The chemical problem at this site was how to cover a stretch of β-strands and loops where greasy side chains lay among charged and polar ones. A binder had to bury the first kind without leaving the second short of water or partners. The target was a DDE-type integrase/transposase/recombinase from Paenibacillaceae, possibly a single domain of it, and the binder was a helical miniprotein of 76 residues.

Target sequence: MTAHQAKVSDGRVTDNLLKRDFTAQEPNQKWVTDVTQYRIGEERIYLSAIKDLCTHEIIAYHISTRNDNALVLETFRKAFEMQKDVTGLIVHSDQGSQYTSHAYHDMLPTVGAQISMSRRAIA

Starting binder: MTLEELEEYARSFKSDSPEFQELVERIIESAKNYPPEKRKKFLKRIFKEMGEKLGSSNPEVKAMIESMLELVDELR

A model of the two together, with the target as the first chain:
């Protein structure tokens, strides 16, 4: 199981399609996304956010007390409900486990989006 | 009130949760990329959601959220 899961996780890692070019000429060309943890007293809160690199607006966000796949999936569900024409979109993230999941890699291609990941996720 | 003044207020708020303060400052900075007419709605929505998610478990966080919401109503 462990070796198989490691290969599946490595198989969910994609190339960096942005290659240091974090600019976009039109909306819905390039989005960046991340999950940030904040410790607030004894609680933890996680913010998943998606930012358009052309408009610099937050396309969608989701706040949860759990850092799981559902956090990211709900963020993108919201984004694609609001942004219907995203064919050719590149979504860039680190290699966090939520972004290497089967569900994430199944969802984005169904709307014509491509997944891009930084090398050796620093965030 | 401007976004810059709101950001300055958020920076000056003394709390035991510097990570929450950082989150609030990040949210305000993100609003600068919105057209002025959309900033108030974005900020009110996200601060209200933060208040709902955090409940009443942290009085300092609640006080800051309430202050943010009052100031956002005066945003231009």
């Amino acid at each position: 199981m462990t070796a198989h899961q490691a290969k599946v996780s490595d198989g969910r890692v994609t190339d960096n399609l942005l290659k240091r070019d974090f600019t976009a000429q039109e909306p819905n060309q390039k989005w960046v996304t991340d999950v940030t943890q904040y410790r607030i007293g004894e609680e933890r809160i996680y913010l998943s956010a998606i930012k358009d690199l052309c408009t610099h607006e937050i396309i969608a966000y989701h706040i949860s007390t759990r850092n799981d796949n559902a956090l990211v999936l709900e963020t993108f569900r919201k984004a694609f409900e609001m942004q219907k024409d995203v064919t050719g979109l590149i979504v860039h993230s680190d290699q966090g486990s939520q972004y290497t999941s089967h569900a994430y890699h199944d969802m984005l291609p169904t709307v014509g989006a491509q997944i891009s990941m930084s090398r050796r996720a620093i965030a | 009130m401007t976004l810059e003044e709101l950001e300055e207020y958020a920076r000056s708020f003394k709390s035991d949760s510097p990570e929450f303060q950082e989150l609030v400052e990040r949210i305000i900075e993100s609003a600068k990329n919105y057209p002025p007419e959309k900033r108030k709605k974005f900020l009110k929505r996200i601060f209200k959601e933060m208040g709902e998610k955090l409940g009443s478990s942290n009085p300092e966080v609640k006080a800051m959220i309430e202050s943010m919401l009052e100031l956002v109503d005066e945003l231009r």

All structures were computed, and each change in binding reflected how a model judged the predicted interface, not a measurement. Every mutant was built on, and compared with, the best design so far, called the parent sequence.

The first mutant combined p.Phe20Leu in helix 2 with p.Phe42Met in helix 3. Neither phenylalanine had assignable contacts, because the starting binder could not be placed reliably on the target. The pair came out behind in the prediction and was dropped. Its placement was just as uncertain, leaving no contacts to explain the decline.

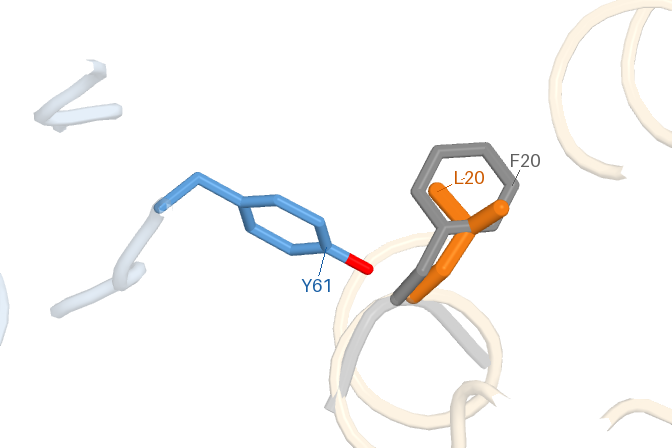
Binder p.Phe20Leu near target Tyr61, with the old binder laid onto the new pose; the old side chain is gray, the new one orange and target residues blue. In every panel, a dashed line is a polar contact in that particular model; the description keeps to bonds found in a majority of the models.

The edit p.Ser17Glu changed a loop serine, also without known partners. Computed binding went up sharply, and this became the parent sequence. The binder now had a defined pose, with Glu17 lying against target Ile40 and hydrogen-bonding to the backbone of target Gly41. Probably the longer side chain supplied a hydrophobic contact beyond serine's reach.

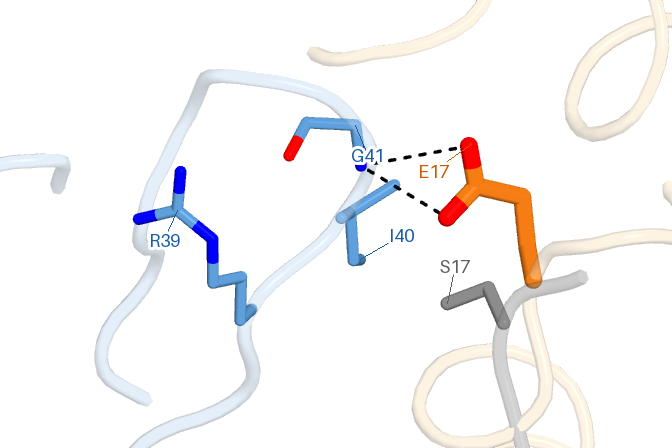
Binder p.Ser17Glu with target Arg39, Ile40 and Gly41.

In helix 2, p.Arg26Lys replaced an arginine hydrogen-bonded to target Tyr38. The prediction hardly moved, so arginine stayed. Lysine only grazed the tyrosine, suggesting that the hydrogen bond contributed little.

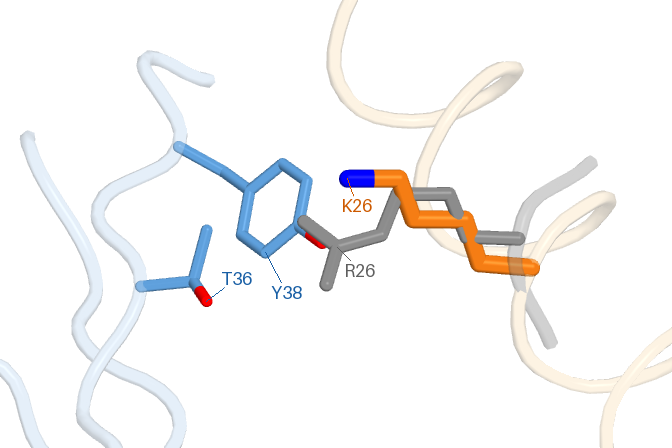
Binder p.Arg26Lys with target Thr36 and Tyr38.

Earlier in that helix, p.Glu19Pro replaced a glutamate that rested on target Arg39 and hydrogen-bonded to its backbone. This mutant fell far behind in the prediction and was discarded. It had no reliable pose. Proline could not offer the carboxylate that had engaged the strand's backbone, and its ring may also have constrained the helix.

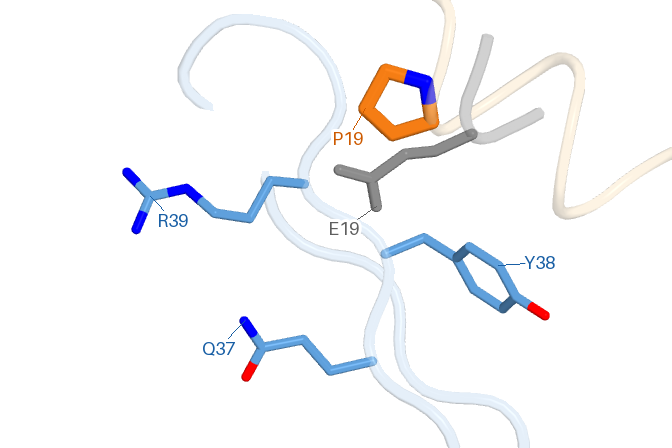
Binder p.Glu19Pro with target Gln37, Tyr38 and Arg39.

Next door, p.Phe20Val changed a ring that lay against target Ile40. Computed binding dropped steeply, and phenylalanine was retained. Again the model could not place the binder with confidence. Valine, short and β-branched, probably failed to reach the isoleucine and suited the helix less well.

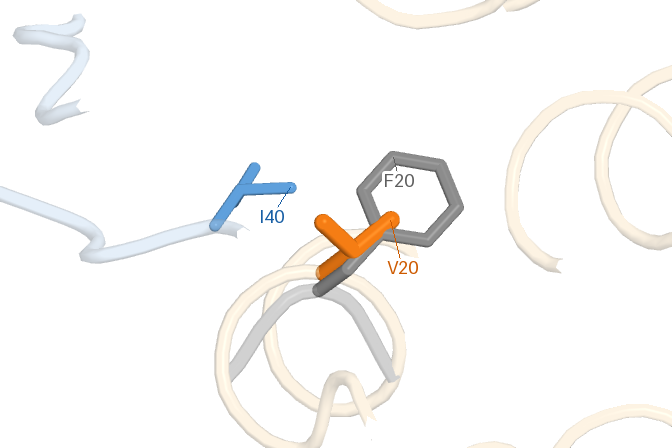
Binder p.Phe20Val with target Ile40, the variant laid onto the earlier design's pose.

The edit p.Tyr34Phe removed the hydroxyl from a loop tyrosine that touched target Glu57 and hydrogen-bonded to the backbone of target Ile58. The mutant came out far ahead in the prediction and took over as the parent sequence. Phe34 leaned on both target residues, while binder Arg26 gained a salt bridge to target Asp34 and binder Leu54 met target Ile40. Freed from satisfying a hydroxyl, the ring may have settled against the isoleucine and let the whole binder seat better.

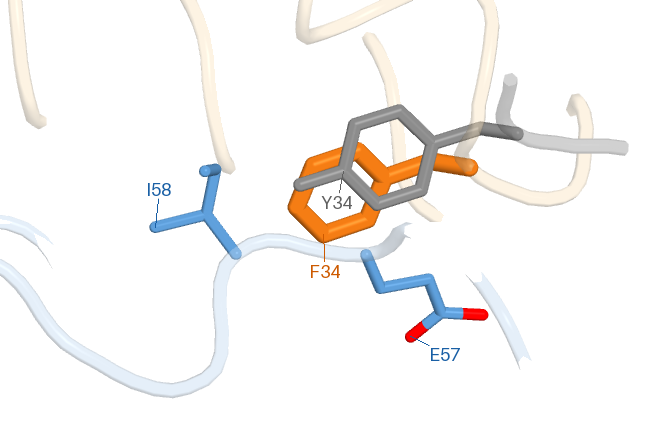
Binder p.Tyr34Phe with target Glu57 and Ile58.

Helix 3 then received p.Glu49Asp and p.Met50Leu together. The glutamate had packed against target Tyr61 and hydrogen-bonded to it, while the methionine only brushed target Ile63. Computed binding went up, and both edits entered the parent sequence. Asp49 kept the hydrogen bond with a shorter chain, and Leu50 made fuller contact with Ile63. Snugger hydrophobic packing was a plausible reason, but neither edit was tested alone.

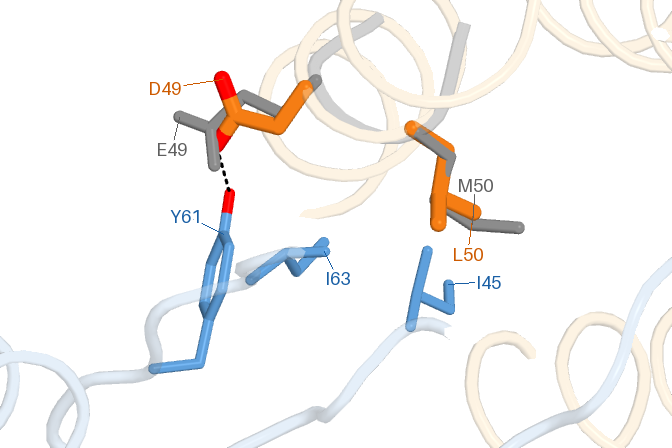
Binder p.Glu49Asp and p.Met50Leu with target Ile45, Tyr61 and Ile63.

Back in the loop, p.Glu17Leu replaced the glutamate that contacted target Ile40 and the Gly41 backbone. The mutant drew level in the prediction, and glutamate remained. Leucine preserved the packing without the hydrogen bond, implying that reaching Ile40 mattered more than carrying a charge.

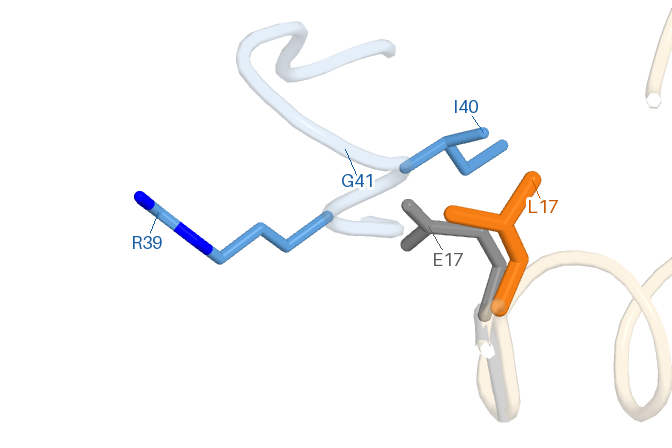
Binder p.Glu17Leu with target Arg39, Ile40 and Gly41.

With p.Glu22Arg, a helix 2 residue lying on target Tyr38 had its charge reversed. Computed binding held steady, and the edit was not kept. Arginine lay on the same ring, although binder Ser57 lost its hydrogen bond to target Glu43. The contact probably relied on the aliphatic stem that both side chains share.

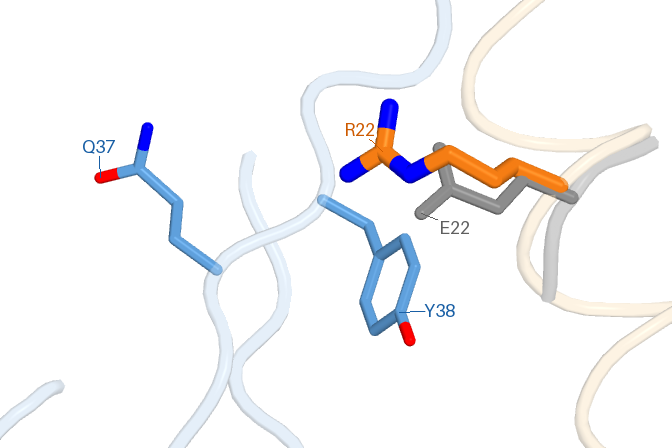
Binder p.Glu22Arg with target Gln37 and Tyr38.

Another mutant paired p.Phe20Met with p.Arg26Tyr. The phenylalanine had covered target Ile40, and the arginine had its salt bridge to target Asp34 plus hydrogen bonds to target Thr36 and Tyr38. The pair came out neither ahead nor behind in the prediction and was set aside. Met20 still reached Ile40, Tyr26 moved onto target Leu47 and Ile58, and the bond from binder Ser57 to target Glu43 was again lost. Methionine seemingly had the length that valine lacked, and new packing may have offset the lost polar contacts, though opposing effects of the edits could not be excluded.

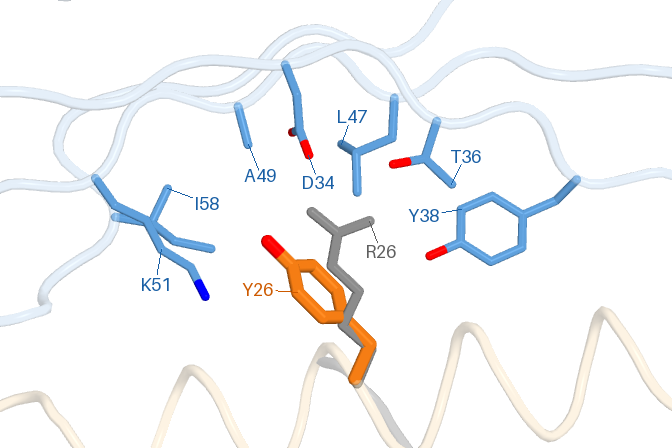
Binder p.Arg26Tyr with target Asp34, Thr36, Tyr38, Leu47, Ala49, Lys51 and Ile58.

In helix 3, p.Lys53Ser shortened a side chain resting on target Ile63. Computed binding was essentially unchanged, so lysine stayed. Serine merely skimmed target Glu43, Ile45, Ile63 and Thr65. Binder Leu50 left Ile63 and binder Leu54 left Ile45, while the backbone of binder Gly55 gained a hydrogen bond to Glu43. This part of the helix apparently could trade contacts at little cost.

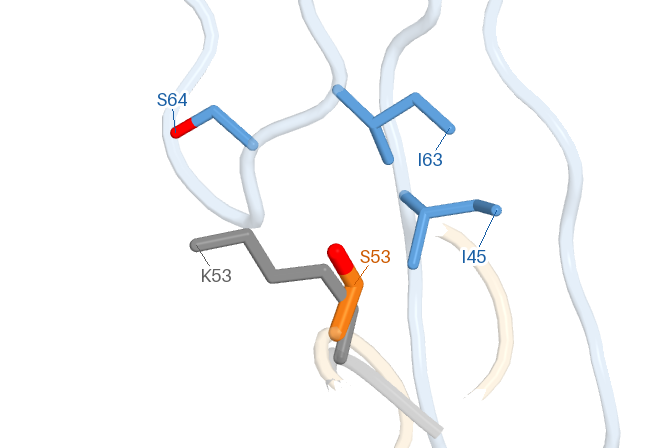
Binder p.Lys53Ser with target Ile45, Ile63 and Ser64.

The edit p.Phe42Met returned on its own, now replacing a ring packed against target Ile58 and Tyr61. It came out far behind in the prediction and was rejected. The binder adopted a different pose, with Met42 against target Ile40. A rigid aromatic ring probably held helix 3 in register in a way that flexible methionine could not.

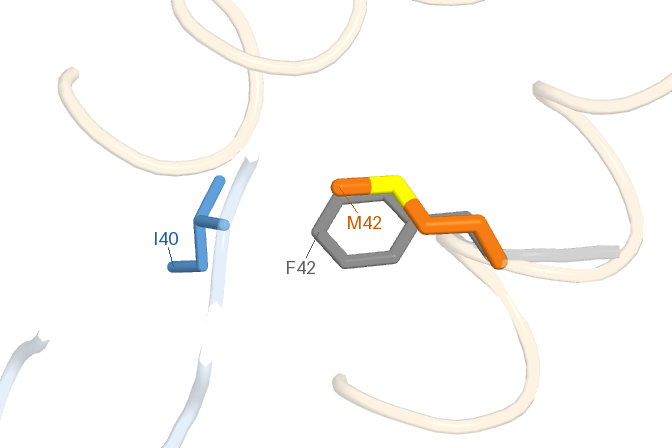
Binder p.Phe42Met with target Ile40, the old binder laid onto the new pose.

The edit p.Lys53Glu put an acid in place of the lysine on target Ile63. Predicted binding stayed about level, and the parent sequence stood. Glutamate touched target Ile63, Ser64 and Thr65 and hydrogen-bonded to the Thr65 backbone. The added contacts brought no evident benefit, perhaps because they lay at the solvent-exposed rim.

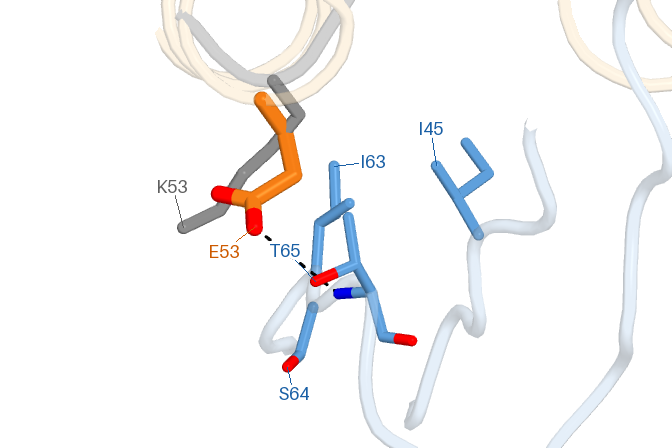
Binder p.Lys53Glu with target Ile45, Ile63, Ser64 and Thr65.

Mid-helix, p.Ile46Val trimmed a residue that packed against target Tyr61 and hydrogen-bonded to it through the binder backbone. The prediction was a virtual tie, leaving isoleucine in place. Valine kept both interactions, so the missing carbon seemed dispensable.

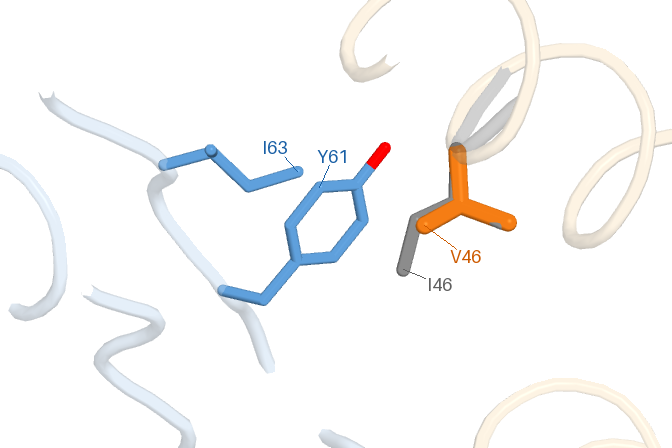
Binder p.Ile46Val with target Tyr61 and Ile63.

The edit p.Pro35Leu altered a loop proline in glancing contact with target Glu57. Computed binding went neither up nor down, and proline was kept. Leucine was equally distant, as expected for a position on the fringe of the interface.

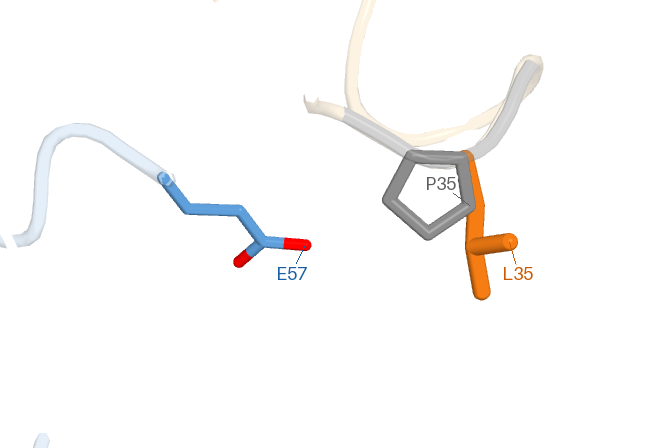
Binder p.Pro35Leu with target Glu57.

With p.Ile46Met, the isoleucine against target Tyr61 gave way to an unbranched chain. This mutant ran even with the parent sequence in the prediction and was not adopted. Methionine kept the packing and the backbone hydrogen bond, although binder Phe42 lost touch with Tyr61. Side-chain shape probably mattered little here, in part because the hydrogen bond came from the main chain.

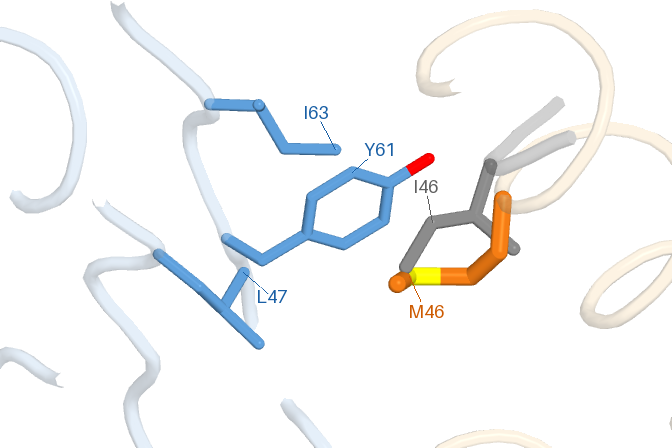
Binder p.Ile46Met with target Leu47, Tyr61 and Ile63.

The best design overall carried p.Ser17Glu, p.Tyr34Phe, p.Glu49Asp and p.Met50Leu. It came out far ahead of the start in the prediction, with a confidently modelled interface.

Final binder: MTLEELEEYARSFKSDEPEFQELVERIIESAKNFPPEKRKKFLKRIFKDLGEKLGSSNPEVKAMIESMLELVDELR

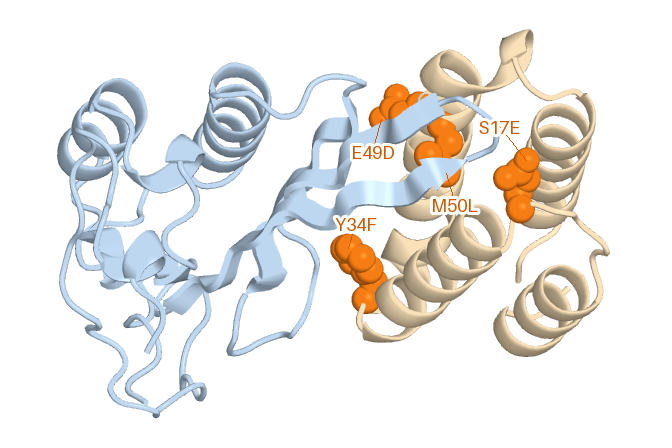
The whole final complex, with the target pale blue, the binder pale orange and side chains that differ from the start as orange spheres.

The predictions favored a binder that covered the target's hydrophobic side chains at both Ile40 and Ile58. Against Ile40, binder position 17 needed more reach than serine, with glutamate or leucine serving, and position 20 needed a long hydrophobic side chain, phenylalanine or apparently methionine. Beside them, binder Glu19 engaged the backbone of target Arg39. Against Ile58, the model preferred phenylalanine at binder positions 34 and 42, the latter also meeting target Tyr61. Binder Asp49 and Leu50 were favored as a pair, hydrogen-bonding to target Tyr61 and packing against target Ile63. Binder positions 22, 26, 35, 46 and 53 tolerated the alternatives tried, including charge reversals at 22 and 53. The predictions argued against proline at binder position 19, valine at 20, a ring hydroxyl at 34 and methionine at 42.